# Design review: a nanobody against a glutaredoxin domain-containing protein

The surface covered by this nanobody comprised an exposed strand edge, a neighbouring helix bearing a tryptophan and a methionine, and a proline-rich loop. It belonged to a glutaredoxin domain-containing protein from the Terrabacteria group. All structures and outcomes described here were computed, and none was tested experimentally.

Target sequence: MSMFSTLSPYGRLSAPPVVPVVVYGRRWCGLTQMVRRYLDRNGIPYEYVDLDAHPEARSRLAWMTGGRVYNPVVYVGGEVLVQPTIGELQWALSRSGQR

Starting nanobody: QVQLVESGGGLVQPGGSLRLSCAASGFNDPSLIHLGLGWFRQAPGQGLEAVAAIRARDGSTYYADSVKGRFTISRDNSKNTLYLQMNSLRAEDTAVYYCAADFRYRSNPRRFRIYWGQGTLVTVSS

The predicted pose of the binder on its target:
């Protein structure tokens, strides 16, 4: 159940991190809202990171996207999608076993 | 296949030091362009936090404000090995540390792929 079984005395986890679907974007951005609305309507769990409220997240996002901060960016199972269409989002979700 | 294997975690007292290693392999997929390597961490009950990264293109580095001056990321130019030297450790540094590799798809410059290691636990406690 718990990934926290990493209490192994030898300092190694038994499994890679479970990273949920993450949406990075500004709250007032229409494209960000469209992605969130799609995920909500389809019951897909995700974390939302408001880039205006969390400036430290800009550095994480910049690293993931080659140095530039885009809006929105969606992380799905290792895939990082910049300003995806709904079709691109659906494709990535199907690969990750979401949806 | 990209593989990342972390090592070097353990129990250490506050003020102590540890060096994490990440052995990287499988960076030969011609459809992918390597962008950089980094360390992320996750404390119990917290989200994933970026700690430090190094860009493949020019070797430039990033550090989270919480670790600046205490942690140093480096890469061995003769090995595919990434390091994180952690000095002046504090209780709040306790977390599972993950190595990550970031790539861009050659055919679509707006698509990226991140591979993760399995993590190594660092506990900073008296």
């Amino acid at each position: 159940m718990s990934m926290f079984s990493t209490l192994s005395p030898y300092g190694r986890l038994s499994a890679p991190p479970v990273v949920p679907v993450v949406v990075y974007g500004r709250r007032w951005c229409g494209l960000t809202q469209m992605v969130r609305r799609y995920l909500d309507r389809n019951g897909i769990p995700y974390e939302y990171v408001d880039l205006d409220a969390h400036p430290e997240a800009r550095s994480r996002l910049a690293w993931m996207t080659g140095g530039r901060v885009y809006n929105p960016v969606v992380y799905v199972g290792g895939e990082v999608l910049v300003q995806p269409t709904i079709g691109e989002l659906q494709w990535a979700l199907s690969r990750s076993g979401q949806r | 296949q990209v593989q990342l294997v972390e090592s070097g975690g353990g129990l250490v007292q506050p003020g102590g030091s540890l060096r994490l290693s990440c052995a990287a392999s499988g960076f030969n997929d011609p459809s992918l362009i390597h962008l950089g390597l980094g360390w992320f961490r996750q404390a119990p009950g917290q989200g994933l936090e970026a700690v430090a990264a190094i860009r493949a293109r020019d070797g430039s580095t990033y550090y989270a404000d919480s670790v600046k001056g205490r942690f140093t990321i480096s890469r061995d130019n003769s090995k595919n090995t990434l390091y994180l030297q952690m000095n002046s450790l504090r209780a709040e540094d306790t977390a599972v540390y993950y190595c990550a590799a970031d790539f861009r798809y050659r055919s679509n410059p707006r698509r990226f792929r991140i591979y993760w290691g399995q993590g190594t636990l660092v506990t900073v406690s008296s």

Residues are numbered sequentially along each chain, without an antibody scheme. In the starting model, the binder's CDR3 ran along the strand edge, where Arg110, Phe112 and Ile114 made backbone hydrogen bonds with target Val82, Val80 and Gly78, respectively. CDR2 and part of CDR3 met the helix around target Trp63 and Met64, while framework residues covered the loop around target Pro17. Each candidate was made from the current lead, initially this design, and compared with it.

## The strand edge and the adjoining helix

The first candidate, R113T, replaced a CDR3 arginine that formed a salt bridge with target Glu79, lay against Gly78 and hydrogen-bonded to the Gly77 backbone. Relative to the current lead, the swap weakened the predicted association and was dropped. Threonine hydrogen-bonded to target Glu79 and the Gly78 backbone, but these neutral contacts apparently could not replace the charge pair.

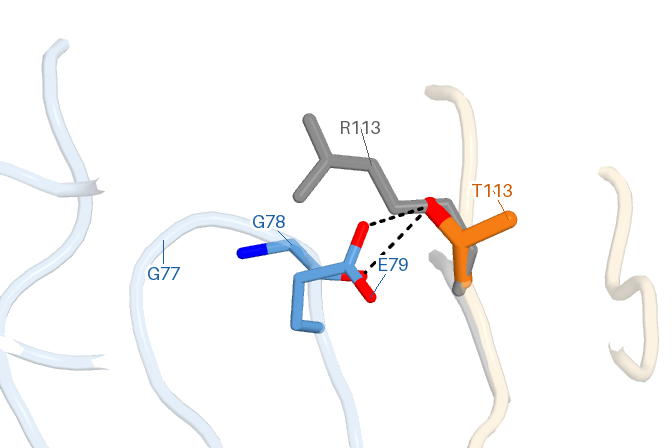
R113T is shown with the old side chain in gray, the new one in orange, and target Gly77, Gly78 and Glu79 in blue. Each close-up shows one of several predicted models, with close polar atoms joined by dashes; the text counts only contacts that most of the models share.

F112Y added a hydroxyl to the ring resting on target Thr65, Val80 and Val82. It probably improved binding, according to the model, and became the current lead. Tyrosine kept those contacts and added a hydrogen bond to the target Thr65 backbone, which may have helped at this stage by giving the ring a polar attachment without sacrificing its packing.

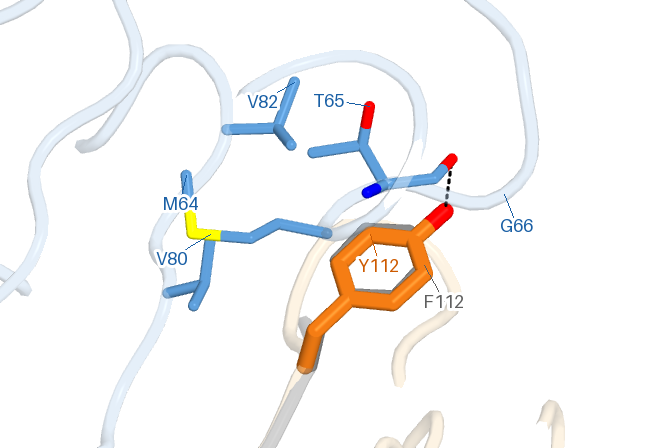
F112Y is shown with target Met64, Thr65, Gly66, Val80 and Val82.

D102R+Y112F+I114V changed the aspartate against target Trp63 and Met64, removed the hydroxyl bonded to Thr65, and shortened the isoleucine touching Met64 and Val80. The combination appeared detrimental to predicted binding and was set aside. The binder shifted, with Arg102 and Val114 both contacting target Trp63, and its Arg110 lost the backbone pairing with target Val82. Disturbed strand pairing was a plausible cause, though no single swap could be blamed.

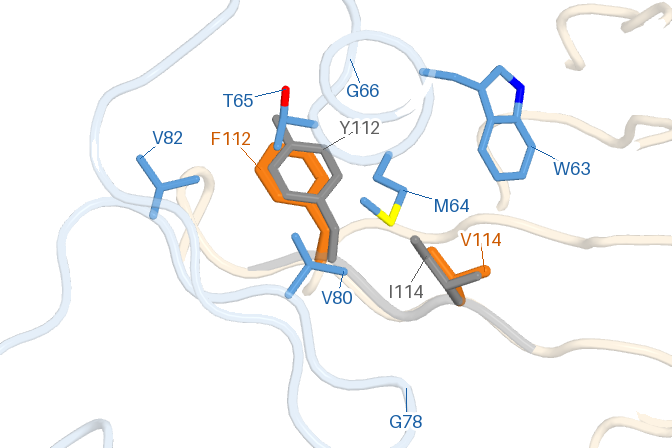
Y112F and I114V are shown with target residues including Trp63, Met64, Thr65, Val80 and Val82.

D102L was evaluated next, replacing the same aspartate beside target Trp63 and Met64. The result was predicted to bind more tightly than the current lead and took its place. Leucine settled against target Met64, and binder Ile114 regained an earlier contact with target Tyr75. A nonpolar side chain likely suited this patch better than a carboxylate, which is costly to withdraw from water.

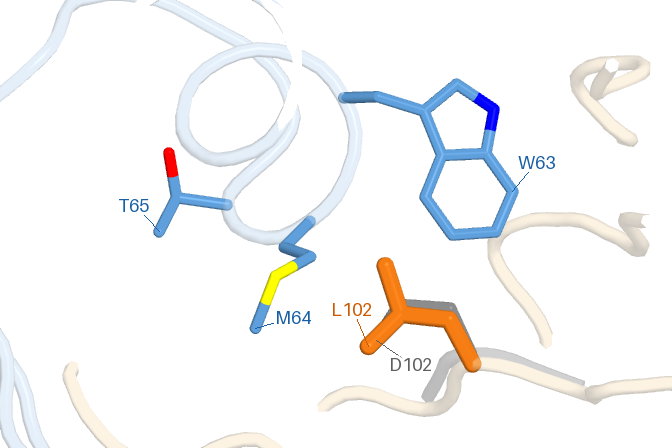
D102L is shown with target Trp63, Met64 and Thr65.

## The outer loops and the contacts around target Glu79

N28G+S31T+S60A altered CDR1 and CDR2 residues that had no stable contact with the target. Computed binding strength seemed level with the current lead, which was retained. Ala60 grazed target Trp63 and binder Tyr62 came to rest on the same ring, while both CDR1 positions stayed out of contact, consistent with a peripheral role.

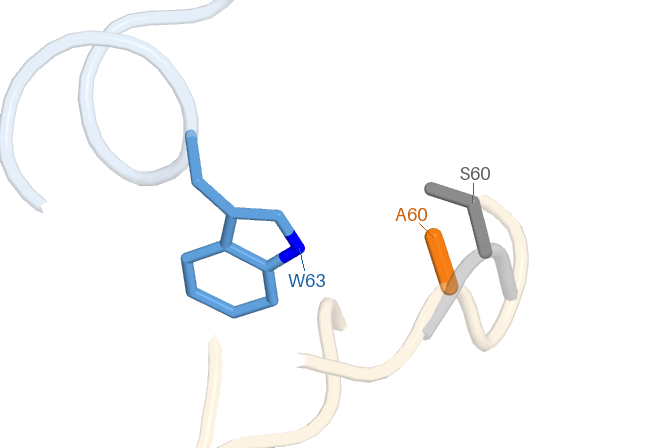
S60A is shown with target Trp63.

G38Y+Y105T+R111Y replaced a glycine with no steady contact, a tyrosine hydrogen-bonded to target Glu79, and an arginine that paired with Glu79 and leaned on Trp91. With these swaps, the modelled complex seemed far more loosely bound, and they were discarded. The binder could not be placed reliably, so its new contacts were unknown. Changing partners of target Glu79 or crowding the former glycine site could each have contributed.

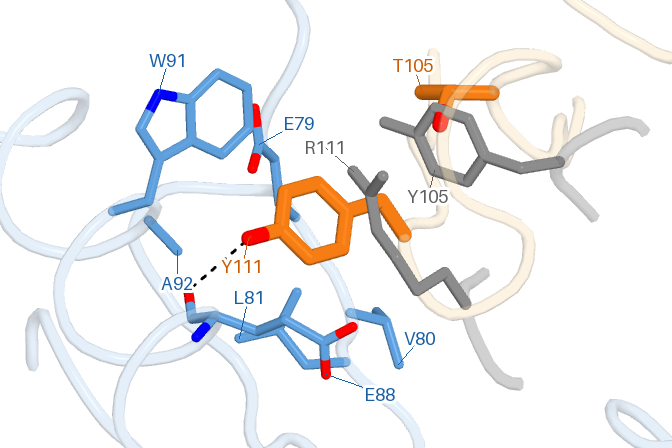
R111Y and Y105T are shown with target residues including Glu79, Leu81, Glu88 and Trp91.

N28D+S31G+L32Y changed CDR1 positions that did not engage the target. Relative to the current lead, this candidate weakened the predicted association and was not kept. None of the new residues made a lasting contact either, so the interface offered no explanation.

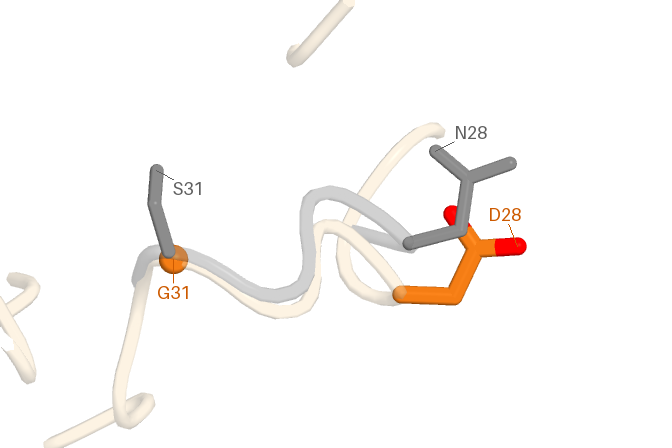
N28D and S31G are shown, with no target residue near enough to draw.

S60A on its own removed the hydroxyl of a CDR2 serine with no regular target partner. In the prediction it probably impaired binding, and serine stayed. Alanine made no steady contact, although binder Tyr62 gained one with target Ser59. The contacts did not explain why the swap had been tolerated alongside N28G+S31T.

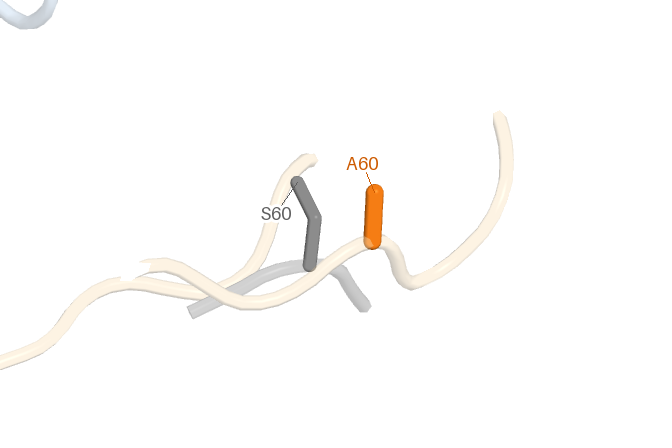
S60A is shown, with no target residue in drawing range.

H34F exchanged a CDR1 histidine, also without a stable target contact, for a nonpolar ring. It appeared detrimental to modelled binding and was dropped. Phenylalanine did not engage the target, but the binder moved and its Tyr98 lost contact with target Pro17, suggesting an indirect effect on how the nanobody sat.

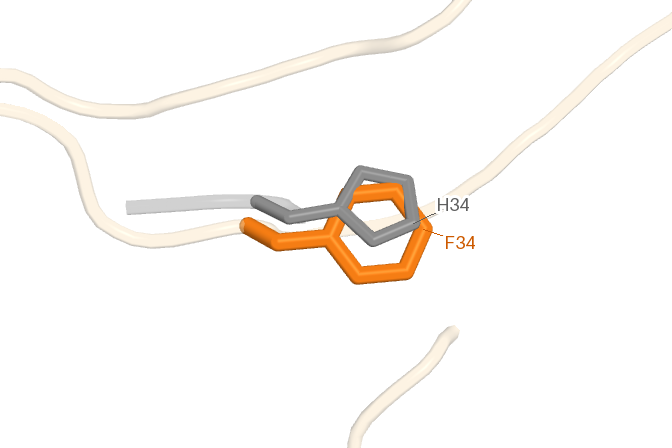
H34F is shown, with no target residue close enough to include.

The next candidate, R57S, replaced a CDR2 arginine that had no persistent target contact. It was predicted to be a looser binder than the current lead, which stood. Serine found no partner either, leaving the loss unexplained by direct contacts.

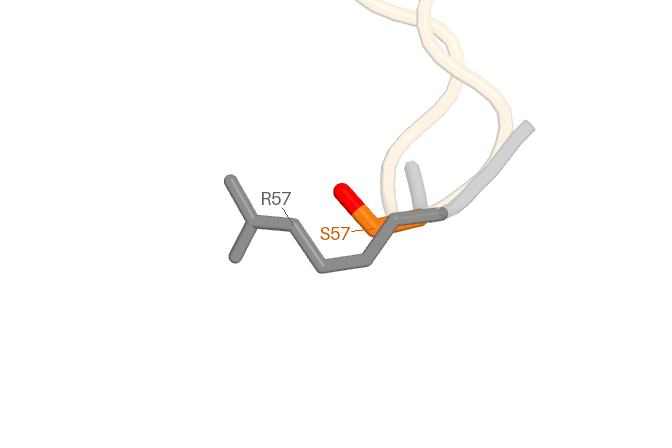
R57S is shown, with the target too distant to draw.

## CDR3 side chains and the CDR2 face

A53V+R111L+Y112F altered the alanine on target Trp63, the arginine at Glu79 and Trp91, and the tyrosine over Thr65, Val80 and Val82. Predicted binding strength seemed lower than for the current lead, and the set was rejected. Val53 and Phe112 kept their predecessors' contacts, whereas Leu111 moved onto target Leu81 and could form no salt bridge. That lost charge pair may have mattered, but its effect was not isolated.

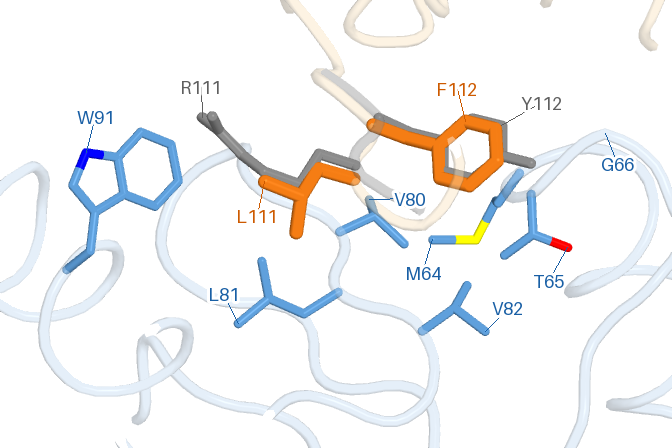
Y112F and R111L are shown with target residues including Thr65, Val80, Leu81, Val82 and Trp91.

S107D put a negative charge at a CDR3 position with no steady target contact. With it, the modelled complex seemed about as tightly bound, and the current lead was unchanged. Aspartate also stayed out of contact, which probably explained the tolerance.

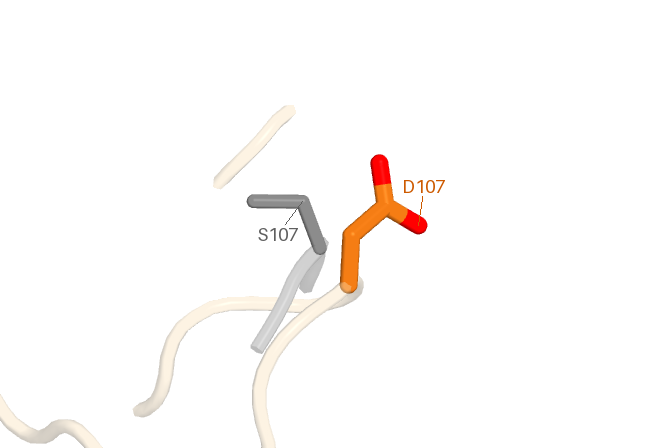
S107D is shown, with no target residue near enough to draw.

Y112F alone removed the hydroxyl from the ring lying on target Thr65, Val80 and Val82. Relative to the current lead, it weakened the computed association, so tyrosine remained. Phenylalanine made the same packing and backbone contacts. The hydrogen bond to target Thr65 was already absent from this lead, so that bond could not fully account for the preference for tyrosine.

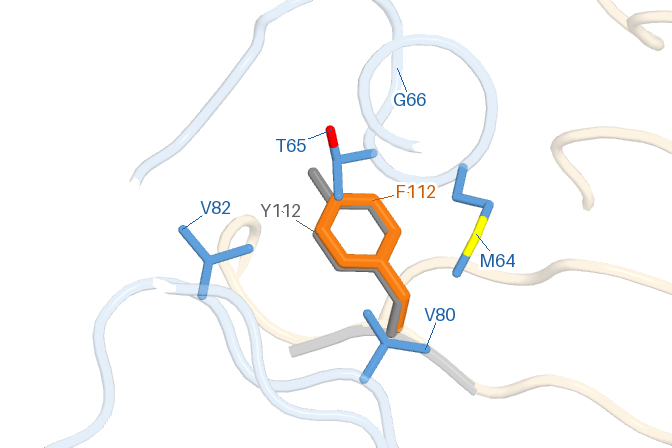
Y112F is shown with target Met64, Thr65, Gly66, Val80 and Val82.

Y62F made the same chemical change in CDR2, at a tyrosine that only brushed target Trp63. It probably made no difference to predicted binding and was not adopted. Phenylalanine rested against target Arg60, and the hydroxyl seemed dispensable here.

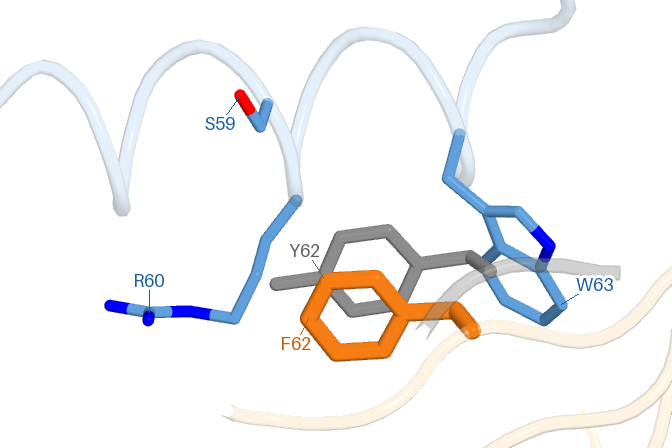
Y62F is shown with target Ser59, Arg60 and Trp63.

Y112I put a branched aliphatic side chain in place of the ring spanning target Thr65, Val80 and Val82. It appeared detrimental to binding in the model and was discarded. Isoleucine no longer reached target Val82, and neighbouring binder Arg113 lost its salt bridge with target Glu79 and its packing against Gly78. The larger ring may have both filled this site and helped position its neighbour.

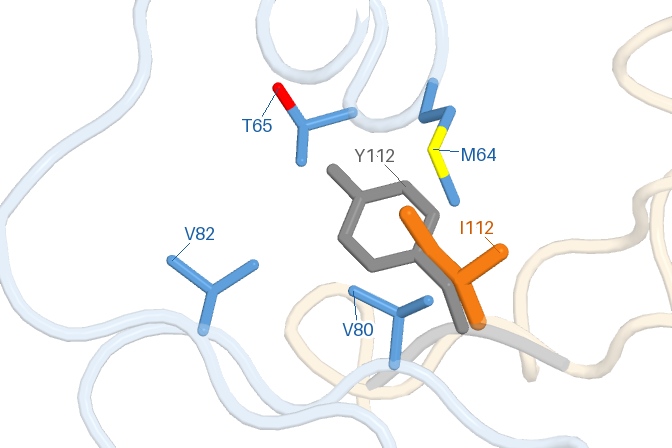
Y112I is shown with target Met64, Thr65, Val80 and Val82.

R113N was then evaluated, replacing the arginine that engaged target Gly77, Gly78 and Glu79. The candidate was predicted to be a far looser binder than the current lead, and arginine was kept. Asparagine only skimmed target Gly78 and Glu79, the binder shifted, and its Tyr105 and Arg111 lost their packing against target Glu79 and Trp91, respectively. As with threonine, a shorter, neutral side chain seemed unable to supply the reach and charge this position needed.

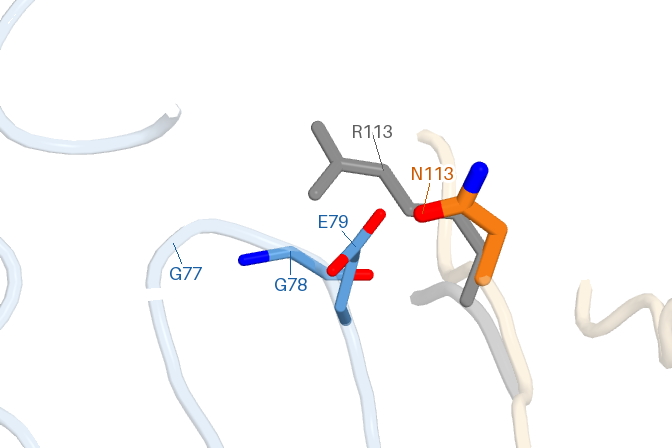
R113N is shown with target Gly77, Gly78 and Glu79.

## The loops around target Trp63 and Met64

L35I+R57S+S107D changed one residue in each CDR, none in steady contact with the target. Computed binding strength seemed higher than for the current lead, and all three swaps were carried forward. Ile35 lightly touched target Met64, while Ser57 and Asp107 stayed out of contact. Binder Tyr112 traded target Thr65 for Met64, and binder Tyr62 settled on target Trp63, so repacking along the helix may have produced the gain. Separately, R57S had been unfavorable and S107D neutral, but L35I was never tried alone and its effect could have depended on them.

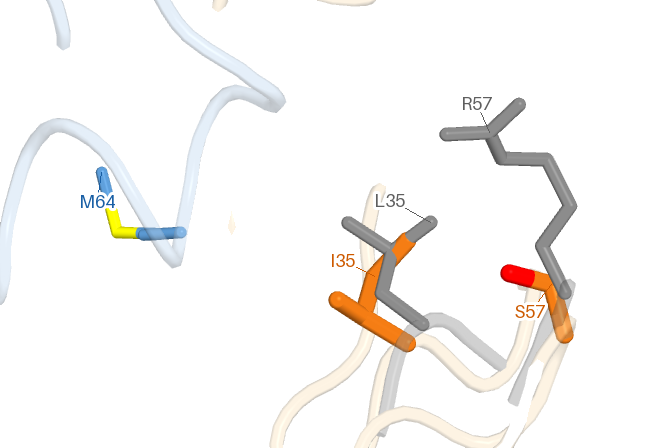
L35I and R57S are shown with target Met64.

L37M+L102R+Y112F replaced a leucine with no stable contact, the leucine on target Met64, and the tyrosine against Met64, Val80 and Val82. With these swaps, the predicted complex seemed far more loosely bound, and the current lead stood. Met37 grazed target Trp63, Arg102 lay on target Trp63 and Met64, and Phe112 returned to target Thr65. The binder shifted, and its Ala50, Arg55 and Tyr62 lost contacts with the helix. Placing a charge on that nonpolar patch may have compounded the loss of the tyrosine, although the contributions could not be separated.

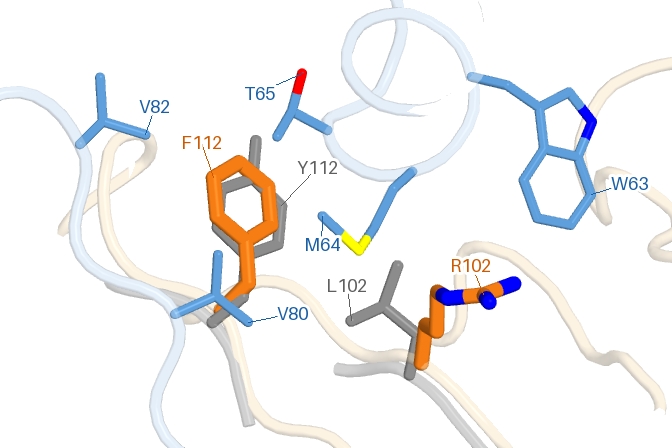
Y112F and L102R are shown with target Trp63, Met64, Thr65, Val80 and Val82.

## The interface as a whole

The best design carried L35I+R57S+D102L+S107D+F112Y. It was predicted to bind far better than the starting nanobody, and its interface was modelled with confidence.

Final sequence: QVQLVESGGGLVQPGGSLRLSCAASGFNDPSLIHIGLGWFRQAPGQGLEAVAAIRASDGSTYYADSVKGRFTISRDNSKNTLYLQMNSLRAEDTAVYYCAALFRYRDNPRRYRIYWGQGTLVTVSS

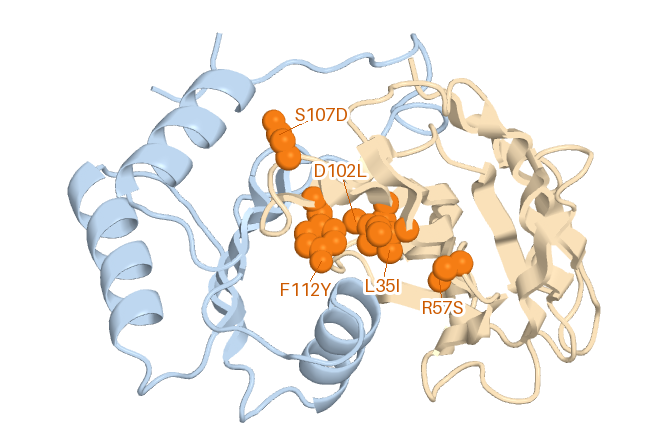
The final complex is shown with the target in pale blue, the binder in pale orange, and side chains that differ from the start as orange spheres.

The predictions favored a CDR3 whose backbone paired with target Gly78, Val80 and Val82. Along this stretch, the clearest preferences were tyrosine at binder position 112, over the target's valines, and arginine at 113, paired with target Glu79. Binder Tyr105 and Arg111 also engaged that glutamate and seemed worth keeping, although they were changed only in combinations. Binder Arg110, never varied, added a salt bridge with target Glu88 in the final model.

On the helix, the predictions favored nonpolar leucine at binder position 102 against target Met64. Binder Ala53, Arg55 and Tyr62 covered target Trp63, and position 62 had tolerated phenylalanine in an earlier lead. Framework Leu48, Tyr98 and Trp116 covered target Pro17, but their preferences went untested. L35I+R57S+S107D was supported only as a set.

The choices to avoid, on these predictions, were short neutral residues at binder position 113, phenylalanine or isoleucine at 112, and probably either charge at 102, though arginine was tried there only with other swaps. CDR1 and CDR2 positions outside the contact surface also called for care, since several swaps there weakened predicted binding without touching the target.